The target is the UPF0291 protein Desor_3215 from Eubacteriales.

Target sequence: MSISPIKLFIERINELSRKQRSIGLEEWEHAEQEALRQEYLTYIREQVKVSLSTMQAEESSPLQ

Starting nanobody, numbered sequentially along the chain: EVQLVESGGGLVKPGGSLRLSCAASGRTSIILLLAWFRQAPGKEREFVSAIYRSGGTHYADSVKGRFTISRDNAKNSLYLQMNSLRAEDTAVYYCAALALGNRGGGLVLYYYWGQGTLVTVSS

None of these binders was made or tested, so all structures and outcomes are computed predictions.

## Variant 1: L109Y

The first edit put tyrosine in place of the binder's L109, a CDR3 leucine resting against target F9 and L36. With L109Y introduced, the predicted interaction weakened sharply. No reliable pose emerged, but the larger ring may have crowded this hydrophobic patch. The starting design remained the incumbent, the best so far.

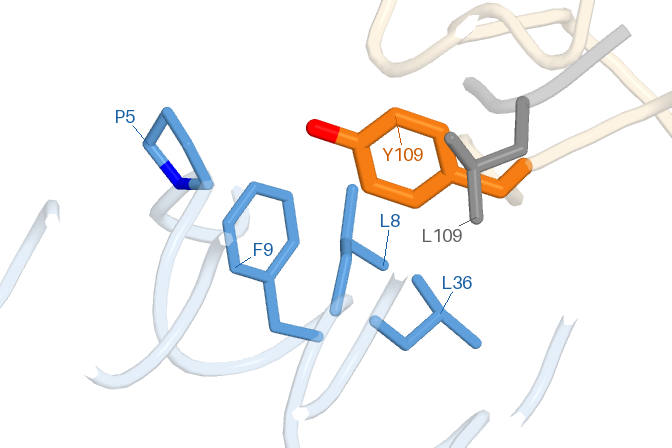
L109Y with target P5, L8, F9 and L36 (old side chain gray, new orange, target residues blue). Each close-up shows one of several predicted models, with close polar atoms joined by dashes; the text follows the consensus of the predictions, so the two can differ.

## Variant 2: L100F

Another CDR3 leucine, L100, touched target P5 and F9. With phenylalanine there, binding was expected to fall below the incumbent's, and the edit was dropped. The new contacts were uncertain, though excess bulk was again a plausible cause.

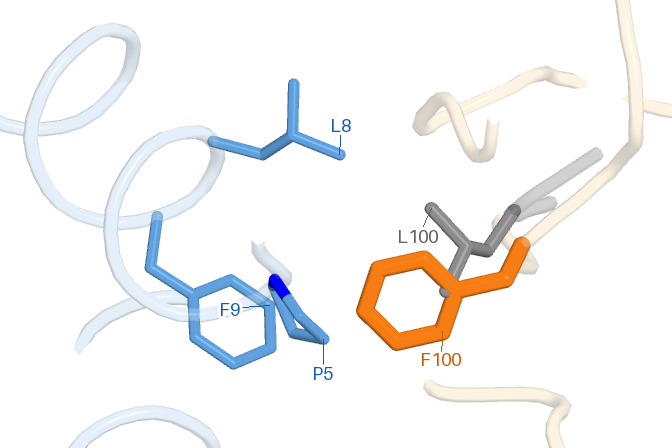
L100F with target P5, L8 and F9.

## Variant 3: L32R, Y52L and L98Y

These edits spanned all three binder loops. L32 in CDR1 met target F9 and E39, Y52 in CDR2 covered target A31, E34, A35 and Q38, and L98 in CDR3 touched target E32.

Together they loosened modelled binding and were discarded. The complex could not be placed confidently. Charge beside target F9 or loss of the broad tyrosine ring could have been responsible.

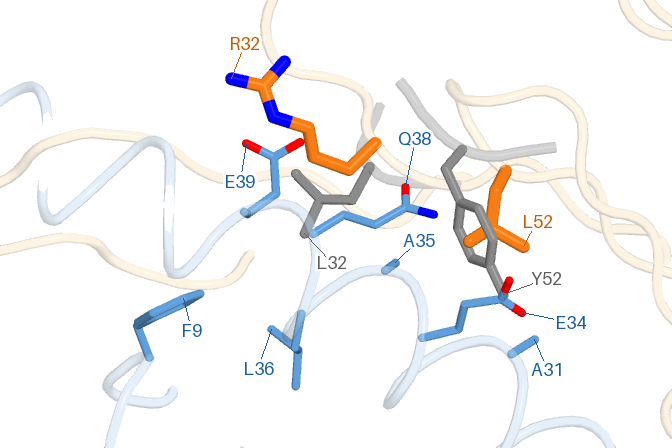
Y52L and L32R with target F9, A31, A35, Q38 and E39.

## Variant 4: A50V, L100Q and L107M

In CDR2, A50 only grazed target A31. In CDR3, L100 and L107 both leaned on target P5, with L100 also reaching F9.

The prediction for the trio was weaker binding, so the incumbent stayed. Polar glutamine may have suited the greasy surface poorly, but there was no dependable structure to check.

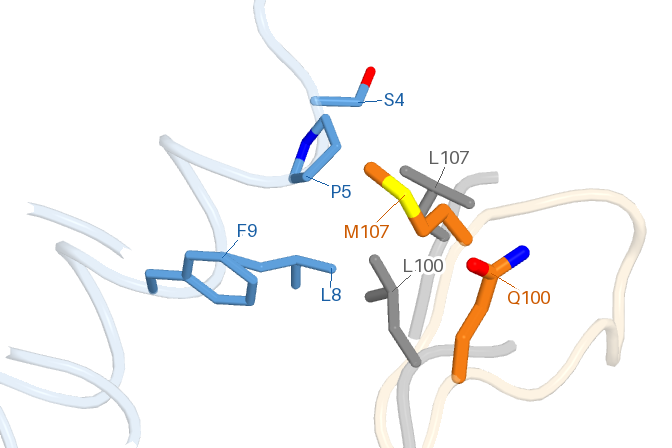
L107M and L100Q laid onto the incumbent's pose, with target S4, P5, L8 and F9.

## Variant 5: Y52F, R53H and Y111E

Binder Y52 lay along the target helix from A31 to Q38, and its neighbor R53 formed a salt bridge with target E39. In CDR3, Y111 pressed against target W28 and hydrogen-bonded to E32.

Predicted target engagement was greatly reduced, and the set was rejected. No trustworthy pose remained, but weakening a positive charge and adding a negative one probably clashed with this acidic surface.

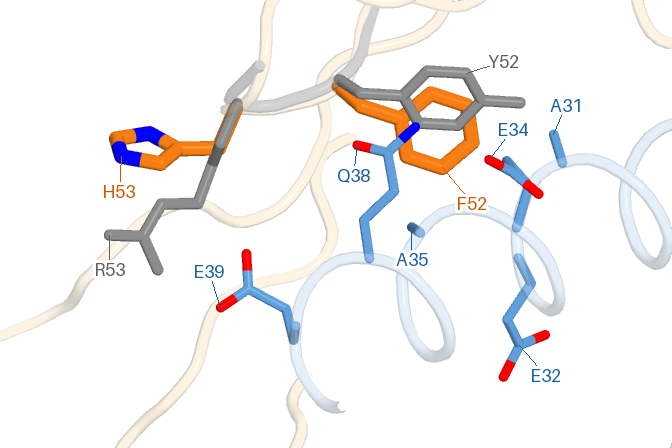
Y52F and R53H laid onto the incumbent's pose, with target E34, A35, Q38 and E39.

## Variant 6: L33K, L107W and Y111F

In CDR1, L33 covered target A31 and A35. Binder L107 touched target P5, and binder Y111 engaged target W28 and E32.

The edits were estimated to diminish binding severely and were not kept. The geometry was unresolved. Possible costs included burying lysine against two alanines and losing the tyrosine's hydrogen bond.

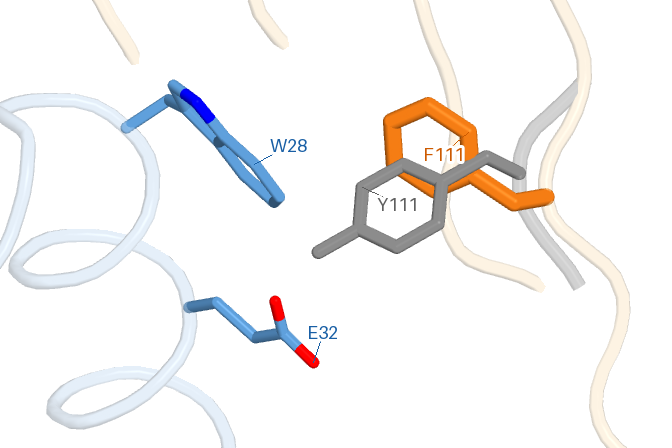
Y111F laid onto the incumbent's pose, with target W28 and E32.

## Variant 7: H58R

In CDR2, H58 just brushed target E27. Once arginine replaced it, the predicted interaction strengthened, making this the new incumbent.

R58 formed a salt bridge with target E27 and lay against H30 and A31. Its length and positive charge likely let it use a surface that histidine had scarcely reached.

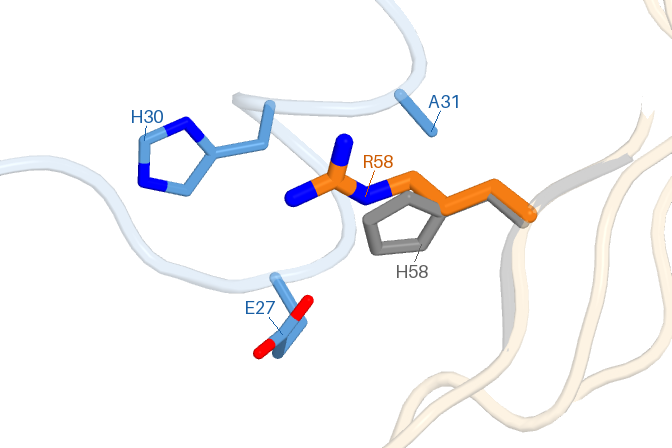
H58R with target E27, H30 and A31.

## Variant 8: L33M

Binder L33, over target A31 and A35, became methionine. Binding was expected to increase, and L33M joined H58R in the incumbent.

M33 kept both alanine contacts and added target E32, which binder L98 stopped touching. A flexible, uncharged chain probably followed this shallow surface more closely.

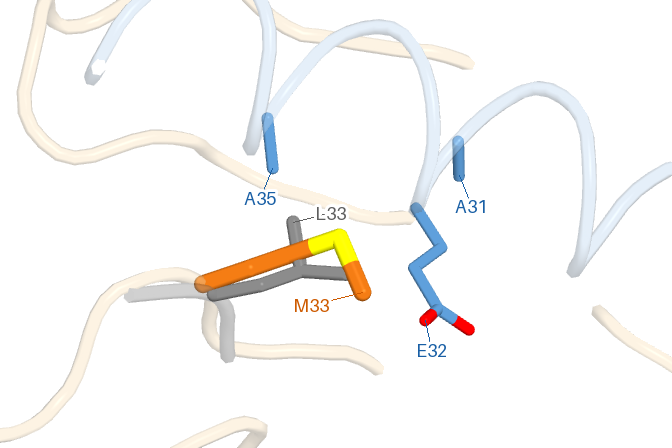
L33M with target A31, E32 and A35.

## Variant 9: L100I, V108I and L109V

In the incumbent's CDR3, L100 touched target P5 and F9, V108 skimmed target L8, and L109 now nestled among target L8, F9, R12 and L36. The three edits loosened modelled binding dramatically and were dropped.

V109 reached only target L36, I100 kept only F9, and I108 made no lasting contact. Binder L32 also lost target F9. Valine looked too short, although its effect was not isolated.

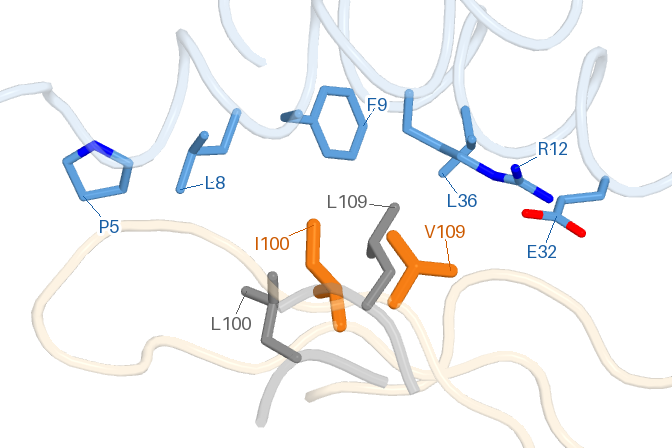
L109V and L100I with target P5, L8, F9, R12 and L36.

## Variant 10: G106R

G106 in CDR3 had no stable contact with the target. For arginine there, predicted binding was roughly flat, and the incumbent stood.

R106 found no steady partner either, which may explain the indifference. Binder R58 gained a salt bridge to target E34 without evident benefit.

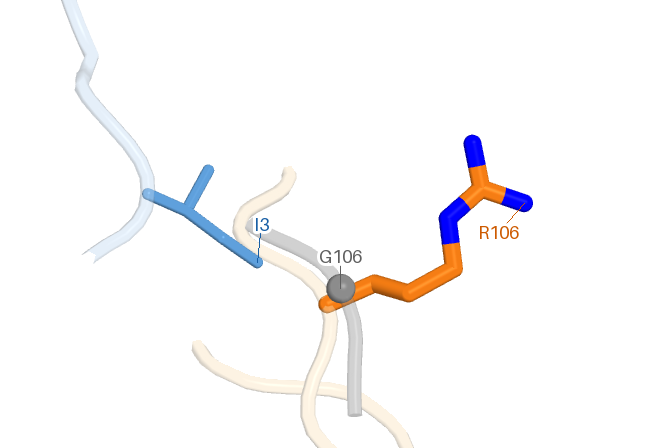
G106R with target I3.

## Variant 11: I30S, G56S and G106R

G106R returned alongside edits to I30 in CDR1 and G56 in CDR2. None of the old residues touched the target consistently. Computed engagement improved, and all three edits entered the incumbent.

S56 hydrogen-bonded to target Q38, and binder Y52 gained a hydrogen bond to the backbone of target A31. Binder S30 and R106 made no steady contacts. The new bonds offer a plausible explanation, but no single edit can take the credit.

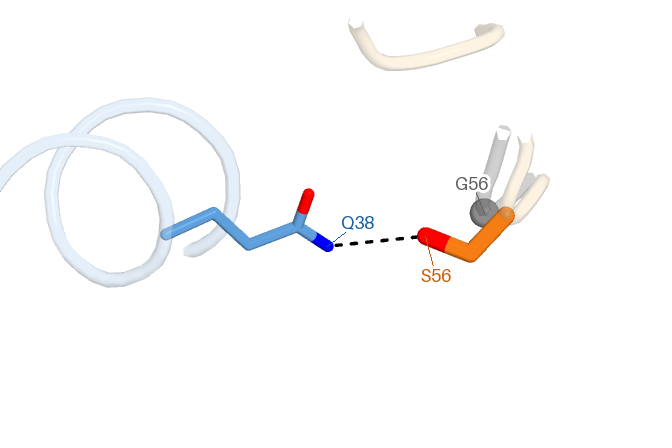
G56S with target Q38.

## Variant 12: Y52R, R58L and L109S

Binder Y52 lay along the target helix, bonded to A31's backbone. Binder R58 touched target H30 and A31, now without its salt bridge, while binder L109 filled the patch around target F9.

The combination was estimated to cut binding heavily and was discarded. No convincing pose was found. Disrupting packing in two loops at once was probably too much.

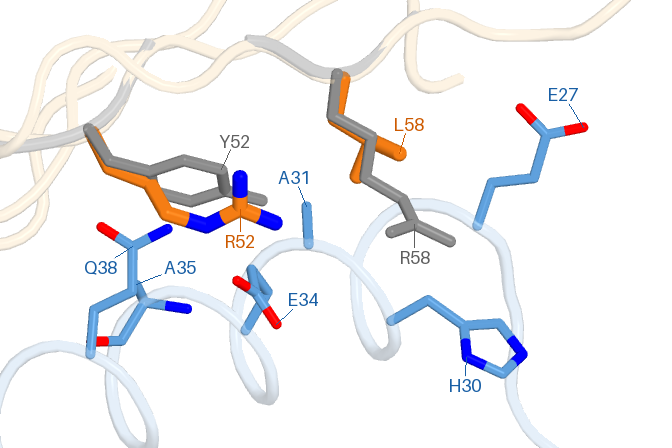
Y52R and R58L laid onto the incumbent's pose, with target E27, H30, A31 and Q38.

## Variant 13: L100I

This time binder L100, against target P5 and F9, changed to isoleucine alone. The predicted interaction persisted almost unaltered, and the incumbent kept leucine.

I100 held both contacts, presumably because it matches leucine in size and hydrophobicity. That cast suspicion on the other two edits in variant 9.

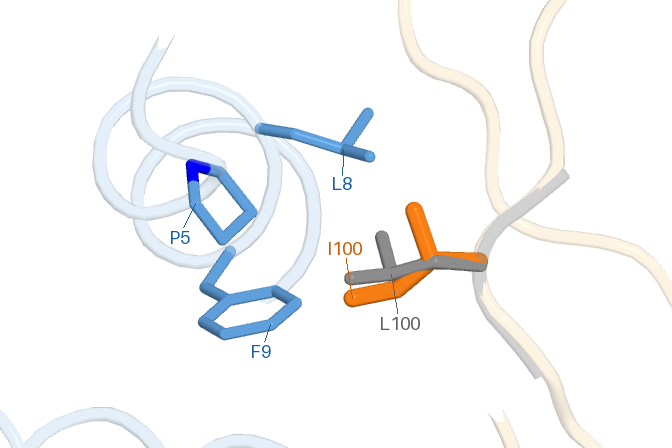
L100I with target P5, L8 and F9.

## Variant 14: L32Y, V108I and L109V

Binder L32 touched target F9 and E39, V108 grazed target L8, and L109 met target L8, F9, R12 and L36. With all three replaced, binding was expected to drop steeply, so the incumbent held.

Y32 and I108 preserved their predecessors' contacts, but V109 retained only target F9, and binder L107 lost target P5. Shortening residue 109 again seemed the likeliest cause, although V108I accompanied it both times.

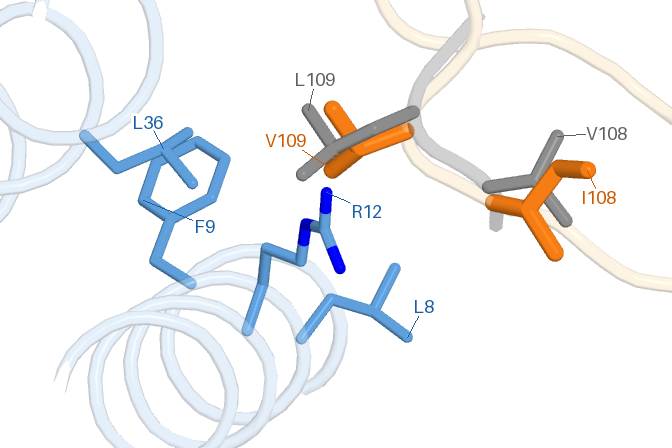
L109V and V108I with target L8, F9, R12 and L36.

## Variant 15: L109D

Aspartate replaced binder L109 amid target L8, F9, R12 and L36. The edit loosened predicted binding drastically and was rejected.

No pose could be trusted. A short, charged side chain would likely be costly to bury here, even with target R12 nearby.

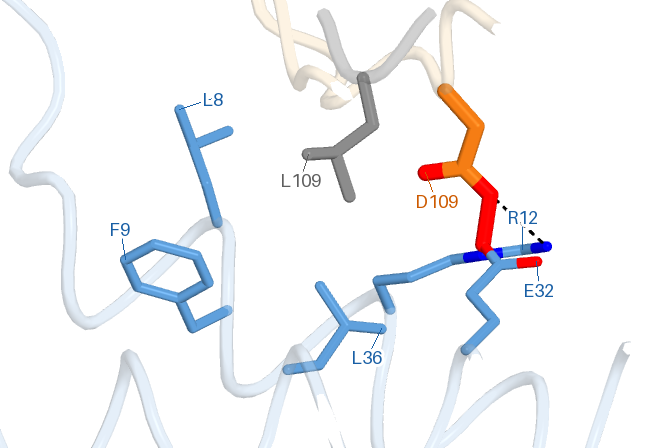
L109D with target L8, F9, R12, E32 and L36.

## Variant 16: Y111W

Binder Y111 rested on target W28 and E32 and hydrogen-bonded to the latter. The prediction for tryptophan was about level, leaving the incumbent in place.

W111 kept the W28 contact and the hydrogen bond, which apparently sufficed despite lost packing on E32. Elsewhere, binder R58 regained its salt bridge to target E27, binder D61 no longer sat close to that like charge, and binder Y52 lost its packing on target A31.

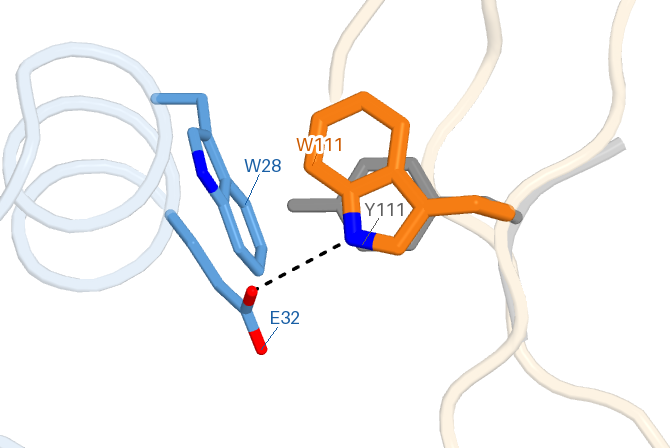
Y111W with target W28 and E32.

## What the predictions favor

The best design overall was variant 11, carrying I30S, L33M, G56S, H58R and G106R. It was predicted to bind far better than the start, with a confidently modelled interface.

Final sequence: EVQLVESGGGLVKPGGSLRLSCAASGRTSSILMLAWFRQAPGKEREFVSAIYRSGSTRYADSVKGRFTISRDNAKNSLYLQMNSLRAEDTAVYYCAALALGNRGGRLVLYYYWGQGTLVTVSS

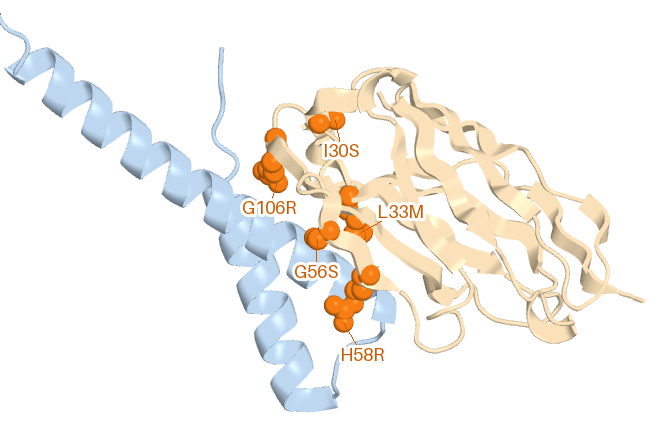
The final complex, with the target pale blue, the binder pale orange and side chains that differ from the start as orange spheres.

Around target P5, L8, F9 and L36, the predictions favor medium-sized hydrophobic side chains, supplied by binder leucines 32, 100, 107 and 109. Position 109 looks especially demanding, since every variant that replaced it fared far worse. Position 100 accepts isoleucine but disfavors phenylalanine.

Along the target helix from E27 to E39, they favor methionine at binder position 33 over the alanines, arginine at 58, and an aromatic hydrogen-bond donor at 111. Framework F37 and F47 help cover target W28. Binder Y52 lies along the helix, S54 and S56 bond to target Q38, and R53 pairs with target E39, though none of these was changed alone.

The changes to avoid are added bulk at binder positions 100 and 109, and short or polar residues at 109. On the less direct evidence of combined edits, the predictions also discourage burying charge over the target's alanines or placing an acid beside its glutamates.